# A nanobody against a plant TACO1/YebC-like protein

The target is a protein from flowering plants (Mesangiospermae) containing the second and third TACO1/YebC-like domains, and the sequence shown may be only part of it. The modelled site centers on a stretch that runs from a loop through a short helix into a strand. The binder is a 113-residue nanobody (VHH).

Target sequence: MSNMVLAAVLEKAKELDVPKEILERNIKRASEKGQEAYFEKIYEVYGFGGVSMVIEVLTDKITRSVATVREVVKDHGAKMADPGSVLFKFRRARVVNIKVIDADKDQLLAIALDAGAEDVIEPPISEDDSDEDRSESYYKIVSSTENYATILAKLREEGINFETDNGSELLPITTIEVDDEAMDLNRELMSKLLELDDVDAVYTDQK

Starting nanobody: QVQLVESGGGLVQPGRSLRLSCAASGYTFSELVMAWYRQAPGKQRELVASINPKGETAYADSVKGRFTISRDNGKNTVYLQMNSLKPEDTAVYYCNVQNTDYWGQGTQVTVSS

Modelled complex:
């Protein structure tokens, strides 16, 4: 098993705050004897209300990954898109995730400005959230590849816990708003896609 | 492996136009999502425009209506037509295969009196 494949799985899982059981499955698959090559693939989906989605997978069998993704998409009433049809709406950026309980907004903004970050994205605020739900919310520091290491170093210098090492995410160029019904359908679809063994990440232009 | 070479930059007066070109080499240009980014002095590199294999496009708000990305798959080339240039458009412009680390060397665009 290539150290690069294992490292890629660990880094993507950390970037996405992947549930432990999904992470453990992906580590096991990457480390198994059998020496199948692992492939990174992107699948594109038209969601509800004009929302687009990009699915990143790490798989040892491309035909299985497309079949399982297609099945979930079909079962939820969405549609697979042709390659490139959705991806042009997204850009790749380096992202550091920090739980809201681990740092305050002003401290993160100061670090981001000093380190040359592109943006600091706040989690959505909900009146229905409990204190426990707020502890599961994240700030995102967005940066170029060049500034990413500096941002991590400053977070460590300040003693701030963060999630993801060397991570990247696809960010939408423009977000769109949809009604509550479409939003709920899209969130359910994204949740089910993330449960698939081969899926590392699901990105969307839904606000 | 894809190699990208930008050209067409230069010094121009505000209100004028430039056309940037990016020549790509590689097997799959017609299947790639291509993008232009720019980086002004002291600022982060930012997306300007992207184009998919079918010719659908997306633009940053700051350039929408003034810039046009296009492609010629027969020549393995992507273009950025920049109209109504403003001093704030001054930057090094980079061609990129979207969502990859394949970048060109950049071409300087300077908009100044």
């Amino acid at each position: 098993m290539s150290n690069m494949v294992l490292a890629a799985v660990l880094e993507k899982a950390k970037e996405l705050d992947v549930p432990k059981e999904i992470l453990e499955r992906n580590i096991k698959r990457a480390s198994e004897k059998g020496q199948e090559a692992y492939f990174e693939k992107i699948y594109e989906v038209y969601g509800f209300g004009g929302v687009s989605m990009v699915i990143e997978v790490l798989t040892d069998k491309i035909t299985r990954s497309v079949a399982t993704v297609r099945e979930v998409v079909k079962d939820h009433g969405a549609k697979m898109a042709d390659p490139g049809s959705v991806l042009f709406k997204f850009r790749r950026a380096r992202v550091v995730n920090i739980k809201v309980i681990d740092a305050d907004k002003d401290q993160l903004l100061a670090i981001a400005l000093d380190a040359g970050a592109e943006d600091v994205i706040e989690p959505p605020i909900s009146e229905d959230d409990s204190d426990e739900d707020r502890s599961e919310s994240y700030y995102k520091i967005v940066s170029s590849t060049e500034n990413y290491a500096t941002i991590l170093a400053k977070l460590r210098e300040e003693g701030i816990n963060f999630e993801t090492d060397n991570g990247s995410e696809l960010l939408p160029i423009t977000t769109i708003e949809v009604d509550d019904e479409a939003m709920d359908l899209n969130r359910e679809l994204m949740s089910k896609l993330l449960e698939l063994d081969d899926v590392d990440a699901v990105y969307t232009d839904q606000k | 492996q894809v190699q990208l070479v930008e050209s067409g930059g230069g010094l121009v007066q505000p209100g004028r136009s430039l056309r940037l070109s990016c020549a790509a080499s590689g097997y799959t240009f017609s299947e790639l999502v291509m993008a232009w980014y720019r980086q002004a002095p002291g600022k982060q590199r930012e997306l300007v425009a992207s184009i998919n294999p079918k010719g659908e496009t997306a633009y940053a708000d700051s350039v929408k209506g003034r810039f046009t990305i296009s492609r010629d798959n027969g020549k393995n080339t992507v273009y950025l037509q920049m109209n109504s240039l403003k001093p704030e458009d001054t930057a090094v412009y980079y061609c990129n295969v979207q969502n990859t680390d394949y970048w060109g060397q950049g071409t300087q665009v300077t908009v100044s009196s």

Numbering runs sequentially along each chain, without an antibody scheme. All structures here come from modelling, and every effect on binding is predicted from them rather than measured. Each mutant is made from the working design, the best one so far, and compared with it.

## CDR3 and the target's Phe90–Arg92 strand

The first mutant is E31D/Q98H. The binder's Glu31, in CDR1, has no steady target contact, while its Gln98, in CDR3, hydrogen-bonds to the backbone of target Phe90. The predicted effect on affinity is strongly detrimental. No reliable pose emerges, so there are no new contacts to read, and this mutant alone cannot separate the two swaps.

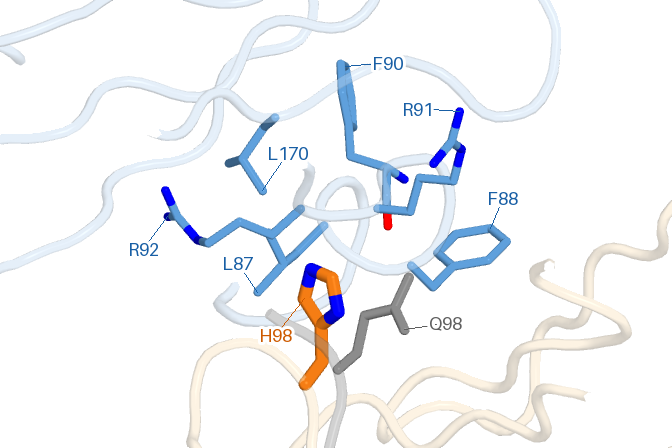
Q98H from the double mutant, overlaid on the earlier pose near target Leu87, Phe88 and Phe90, with the old side chain gray, the new one orange and target residues blue. Only one of the repeated predictions is pictured each time, with dashes for its possible hydrogen bonds; the discussion ignores those that don't recur across predictions.

Q98H alone replaces the same Phe90-bonded glutamine and leaves Glu31 in place. In silico, affinity falls far below that of the working design. The complex again cannot be modelled with confidence, so E31D is not needed to explain the previous loss. In this sequence context, the rigid ring may be a poor substitute for a flexible amide.

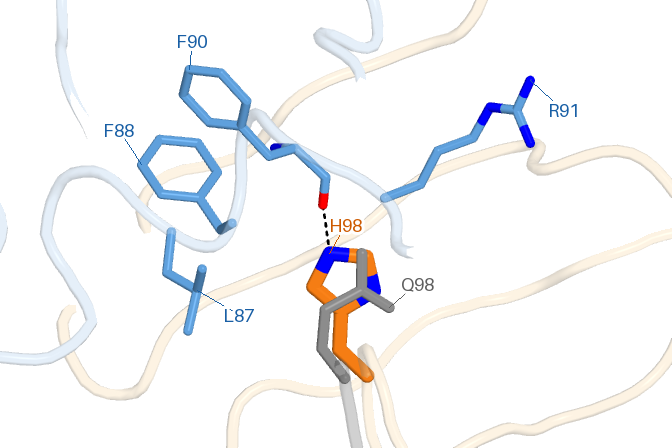
Q98H beside target Leu87, Phe88, Phe90 and Arg91.

N99D changes a binder asparagine that only grazes target Leu87, Arg92 and Leu170. The swap is likely beneficial for binding. Asp99 forms a salt bridge with Arg92. Aspartate is nearly the same shape as asparagine, so the gain probably comes from placing a negative charge beside the arginine. N99D enters the working design.

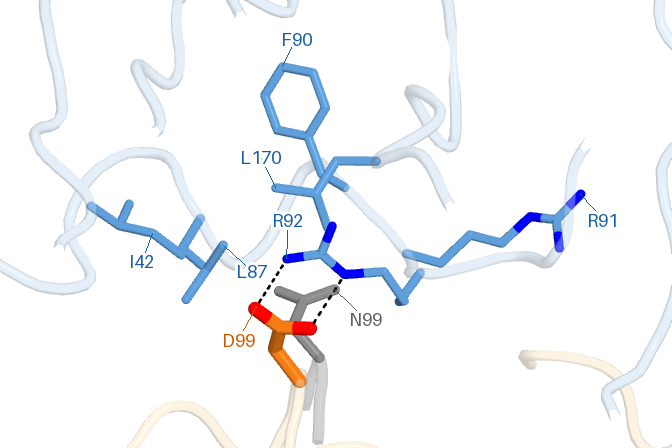
N99D with target Leu87, Arg92 and Leu170.

Q98L/Y102V replaces the glutamine bonded to the Phe90 backbone, along with a CDR3 tyrosine that has no consistent target contact. This mutant is predicted to be a better binder than the working design. Leu98 gives up the hydrogen bond and rests against target Leu87 and Phe88, while Val102 makes no steady contact. Nonpolar packing is a plausible reason, but an indirect effect of Val102 on the loop cannot be excluded. Both swaps are carried forward.

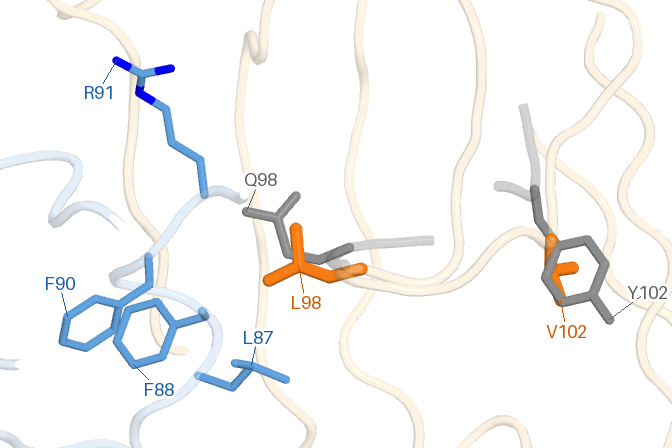
Q98L/Y102V, with target Leu87, Phe88 and Phe90.

## CDR2 around the target's Phe88

E56L puts leucine in place of a binder glutamate that lies against target Phe88. The computed call is that binding is sharply down. The model finds no dependable pose. Leucine might seem a natural partner for an aromatic ring, but glutamate may supply enough contact through its carbon stem while its charged tip stays in water.

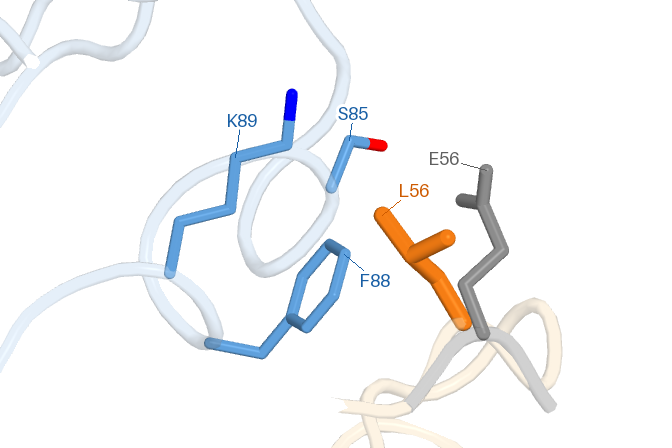
E56L superposed on the earlier pose, near target Ser85, Phe88 and Lys89.

S50K/N52G changes two binder residues that both touch Phe88. In the working design, Ser50 also hydrogen-bonds to the Phe88 backbone, and Asn52 to that of target Ser85. The predicted strength of binding shrinks greatly. No convincing complex forms. Lysine may be too long for the serine's space, and glycine has no side chain to hold a hydrogen bond, so either could be responsible.

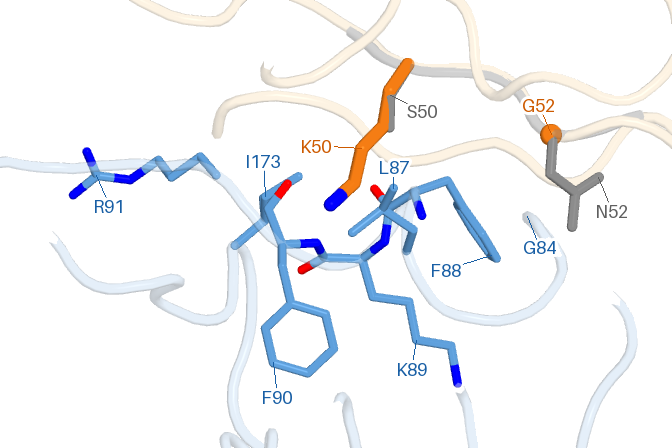
S50K/N52G placed on the earlier pose, with target Gly84, Phe88 and Phe90.

S50I/E56V removes the serine bonded to the Phe88 backbone and the glutamate beside the ring. The expected effect on affinity is severely detrimental. The binder's placement becomes uncertain. Both replacements are branched and nonpolar, and isoleucine lacks serine's hydroxyl, but their separate effects are unknown.

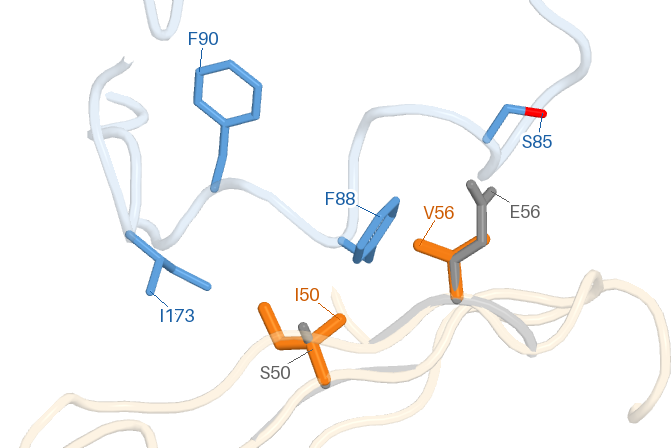
S50I/E56V overlaid on the earlier pose beside target Ser85, Phe88 and Ile173.

A58V enlarges a binder alanine that also sits against Phe88. In silico, affinity declines relative to the working design. Val58 keeps the Phe88 contact and reaches target Ile173 as well. The added contact does not explain a loss, though the branched side chain may crowd a spot that fits a methyl group. Ala58 stays.

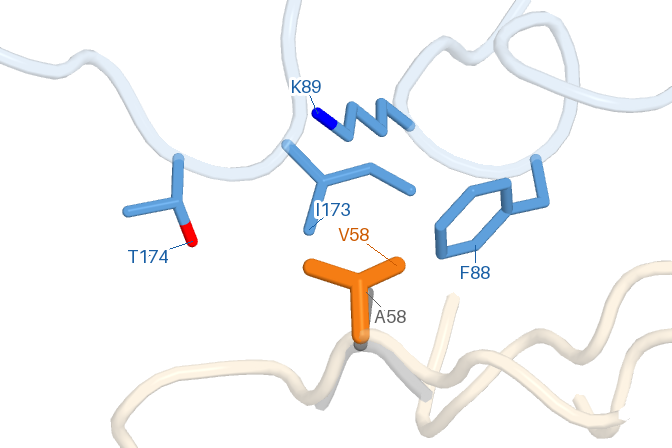
A58V with target Phe88 and Ile173.

E56M/T57M swaps the glutamate against Phe88 and the neighboring binder threonine, which only brushes that residue. The pair is likely very detrimental to binding. The modelling settles on no trustworthy pose. This fits a preference for glutamate at position 56, although T57M may contribute.

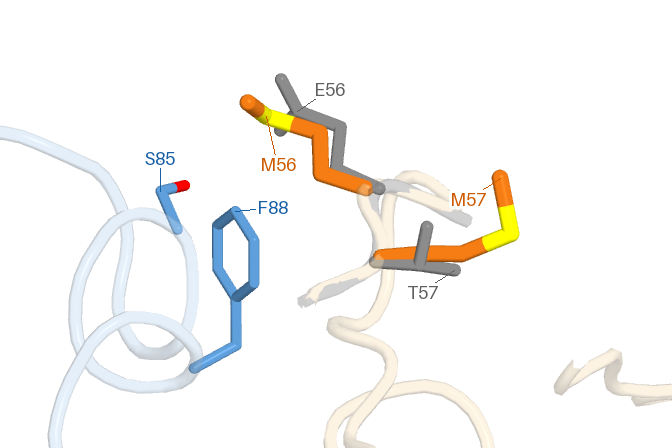
E56M/T57M superposed on the earlier pose near target Ser85 and Phe88.

## CDR3 beside the target's Leu87 and Arg92

D99N restores the original asparagine in place of the aspartate paired with target Arg92, now with Leu98 and Val102 present. The mutant is predicted to be a far worse binder than the working design. Asn99 hydrogen-bonds to the backbone of Phe90 and Arg92 and touches Arg91, and the pose shifts. Binder Leu47 gains contact with target Arg91, binder Lys54 forms a salt bridge with target Asp82, and Asn52 moves its hydrogen bond from Ser85 to Gly84. Leu98 loses Leu87. The new contacts evidently fail to compensate, suggesting that the Arg92 salt bridge helps set the position of the whole nanobody.

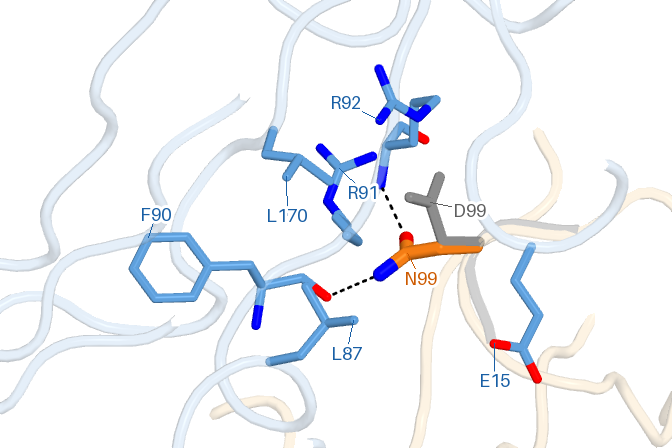
D99N near target Phe90, Arg91 and Arg92, with the old binder laid onto the new pose.

L98M exchanges the leucine nestled against target Leu87 and Phe88 for another nonpolar residue. The computed call is that binding is about flat. Met98 keeps Phe88 but not Leu87, so the Leu87 contact does not appear essential by itself. The working design retains leucine.

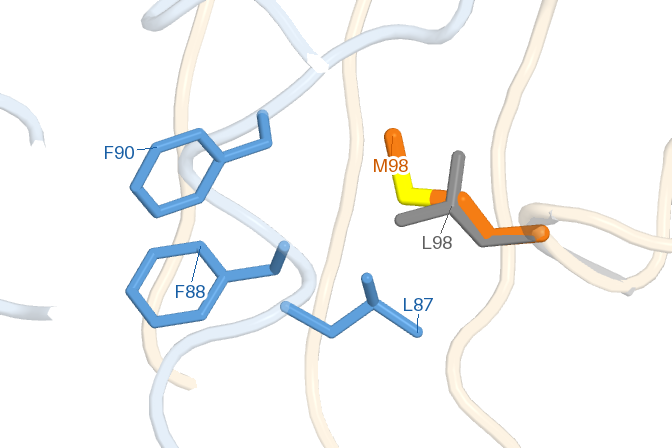
L98M beside target Leu87, Phe88 and Phe90.

L98H replaces that same leucine, with its Leu87 and Phe88 contacts, by a polar ring. The predicted strength of binding grows. His98 leans on Leu87 and hydrogen-bonds to the Phe90 backbone, combining some of leucine's packing with the bond that glutamine made. Histidine here was very unfavorable in the starting sequence, and the only differences now are Asp99 and Val102. The Asp99 salt bridge may hold the loop where the ring fits, though Val102 could also matter. L98H is carried forward.

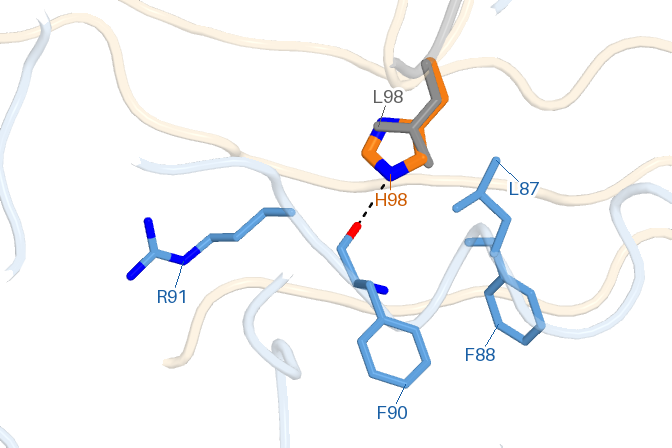
L98H with target Leu87, Phe88 and Phe90, the old binder superposed on the new pose.

## CDR2 and CDR3 along the target's Ser85–Arg92 stretch

E56H offers target Phe88 an aromatic neighbor in place of the binder glutamate that touches it. The predicted effect on affinity is strongly detrimental. No well-defined pose results. With both leucine and histidine unfavorable as single swaps, glutamate's charge or shape seems to matter, though its Phe88 contact alone does not show why.

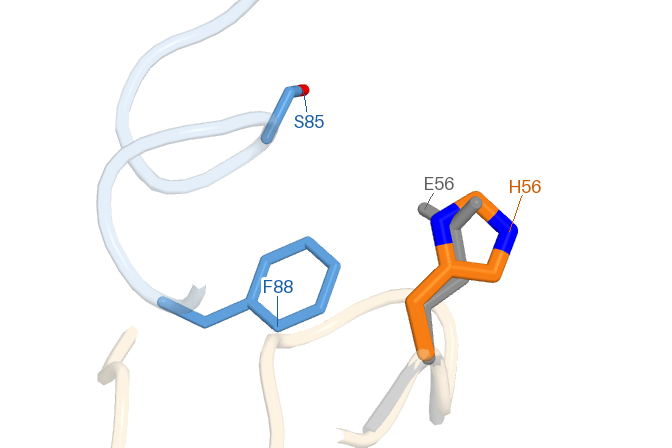
E56H overlaid on the earlier pose near target Ser85 and Phe88.

D99Y puts a large aromatic residue where the binder's aspartate pairs with target Arg92. In silico, affinity drops far below that of the working design. Tyr99 hydrogen-bonds to the backbone of Leu87, Phe90 and Arg91, and packs against these residues and Leu170. However, the salt bridge is gone, and His98 loses Leu87. As with asparagine, broader contact by a neutral side chain seems unable to replace the charge pair.

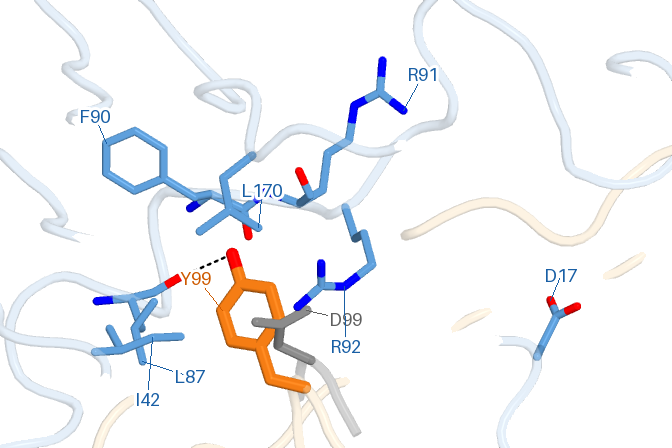
D99Y among target Leu87, Phe90, Arg91, Arg92 and Leu170.

N52R replaces the binder asparagine that bonds to the Ser85 backbone and touches Phe88. The swap is likely highly detrimental to binding. The mutant cannot be placed reliably on the target. Target Glu44 and Asp82 are in the vicinity, but a long, charged side chain probably cannot reproduce the short amide's close fit to the loop.

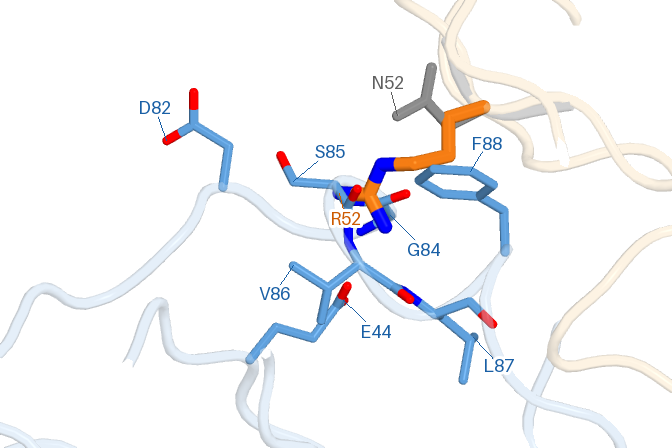
N52R placed on the earlier pose, with target Glu44, Asp82, Ser85 and Phe88.

S50H puts a ring in place of the binder serine that touches Phe88 and bonds to its backbone. The mutant is predicted to be a much worse binder than the working design. It too lacks a credible pose. Histidine can form hydrogen bonds, but like lysine and isoleucine it is larger than serine, which points to limited room here.

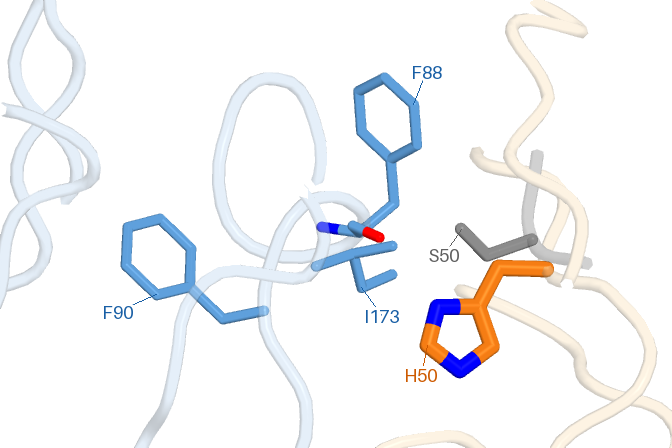
S50H beside target Phe88, Phe90 and Ile173.

## The resulting complex

The best design overall is Q98H/N99D/Y102V relative to the start. It is predicted to bind far better than the starting nanobody, and its interface is modelled with confidence.

Final nanobody: QVQLVESGGGLVQPGRSLRLSCAASGYTFSELVMAWYRQAPGKQRELVASINPKGETAYADSVKGRFTISRDNGKNTVYLQMNSLKPEDTAVYYCNVHDTDVWGQGTQVTVSS

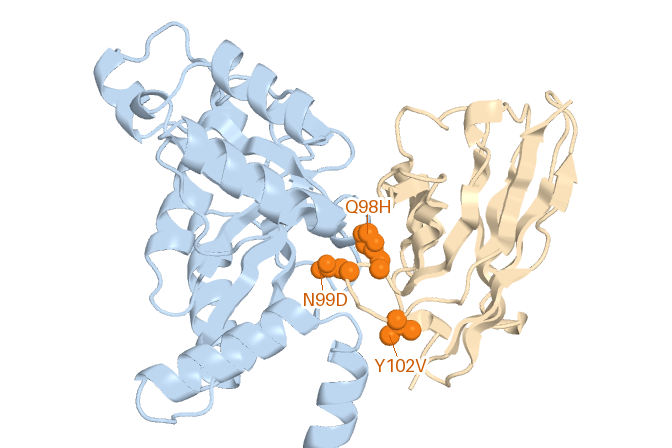
The whole final complex, with the target pale blue, the binder pale orange and the side chains that differ from the start as orange spheres.

## What the target wants from a binder

The predictions favor a short acidic side chain at binder position 99, paired with target Arg92. At position 98 they favor histidine, touching Leu87 and bonding to the Phe90 backbone, but only in the context of Asp99 and Val102. Leucine and methionine are workable alternatives in that context. Val102 has no steady contact, and its own contribution is unknown.

Around target Phe88, the predictions favor the original CDR2: a small hydroxyl at 50, a short amide at 52, glutamate at 56 and alanine at 58. Binder Val33, Gln44, Leu47, Pro53 and Lys64 also contact the target in the final model, but their preferences are untested.

The changes to avoid, by these predictions, are added bulk at 50, 52 or 58, nonpolar or aromatic replacements at 56, and loss of the charge at 99, even when the new side chain touches more of the target.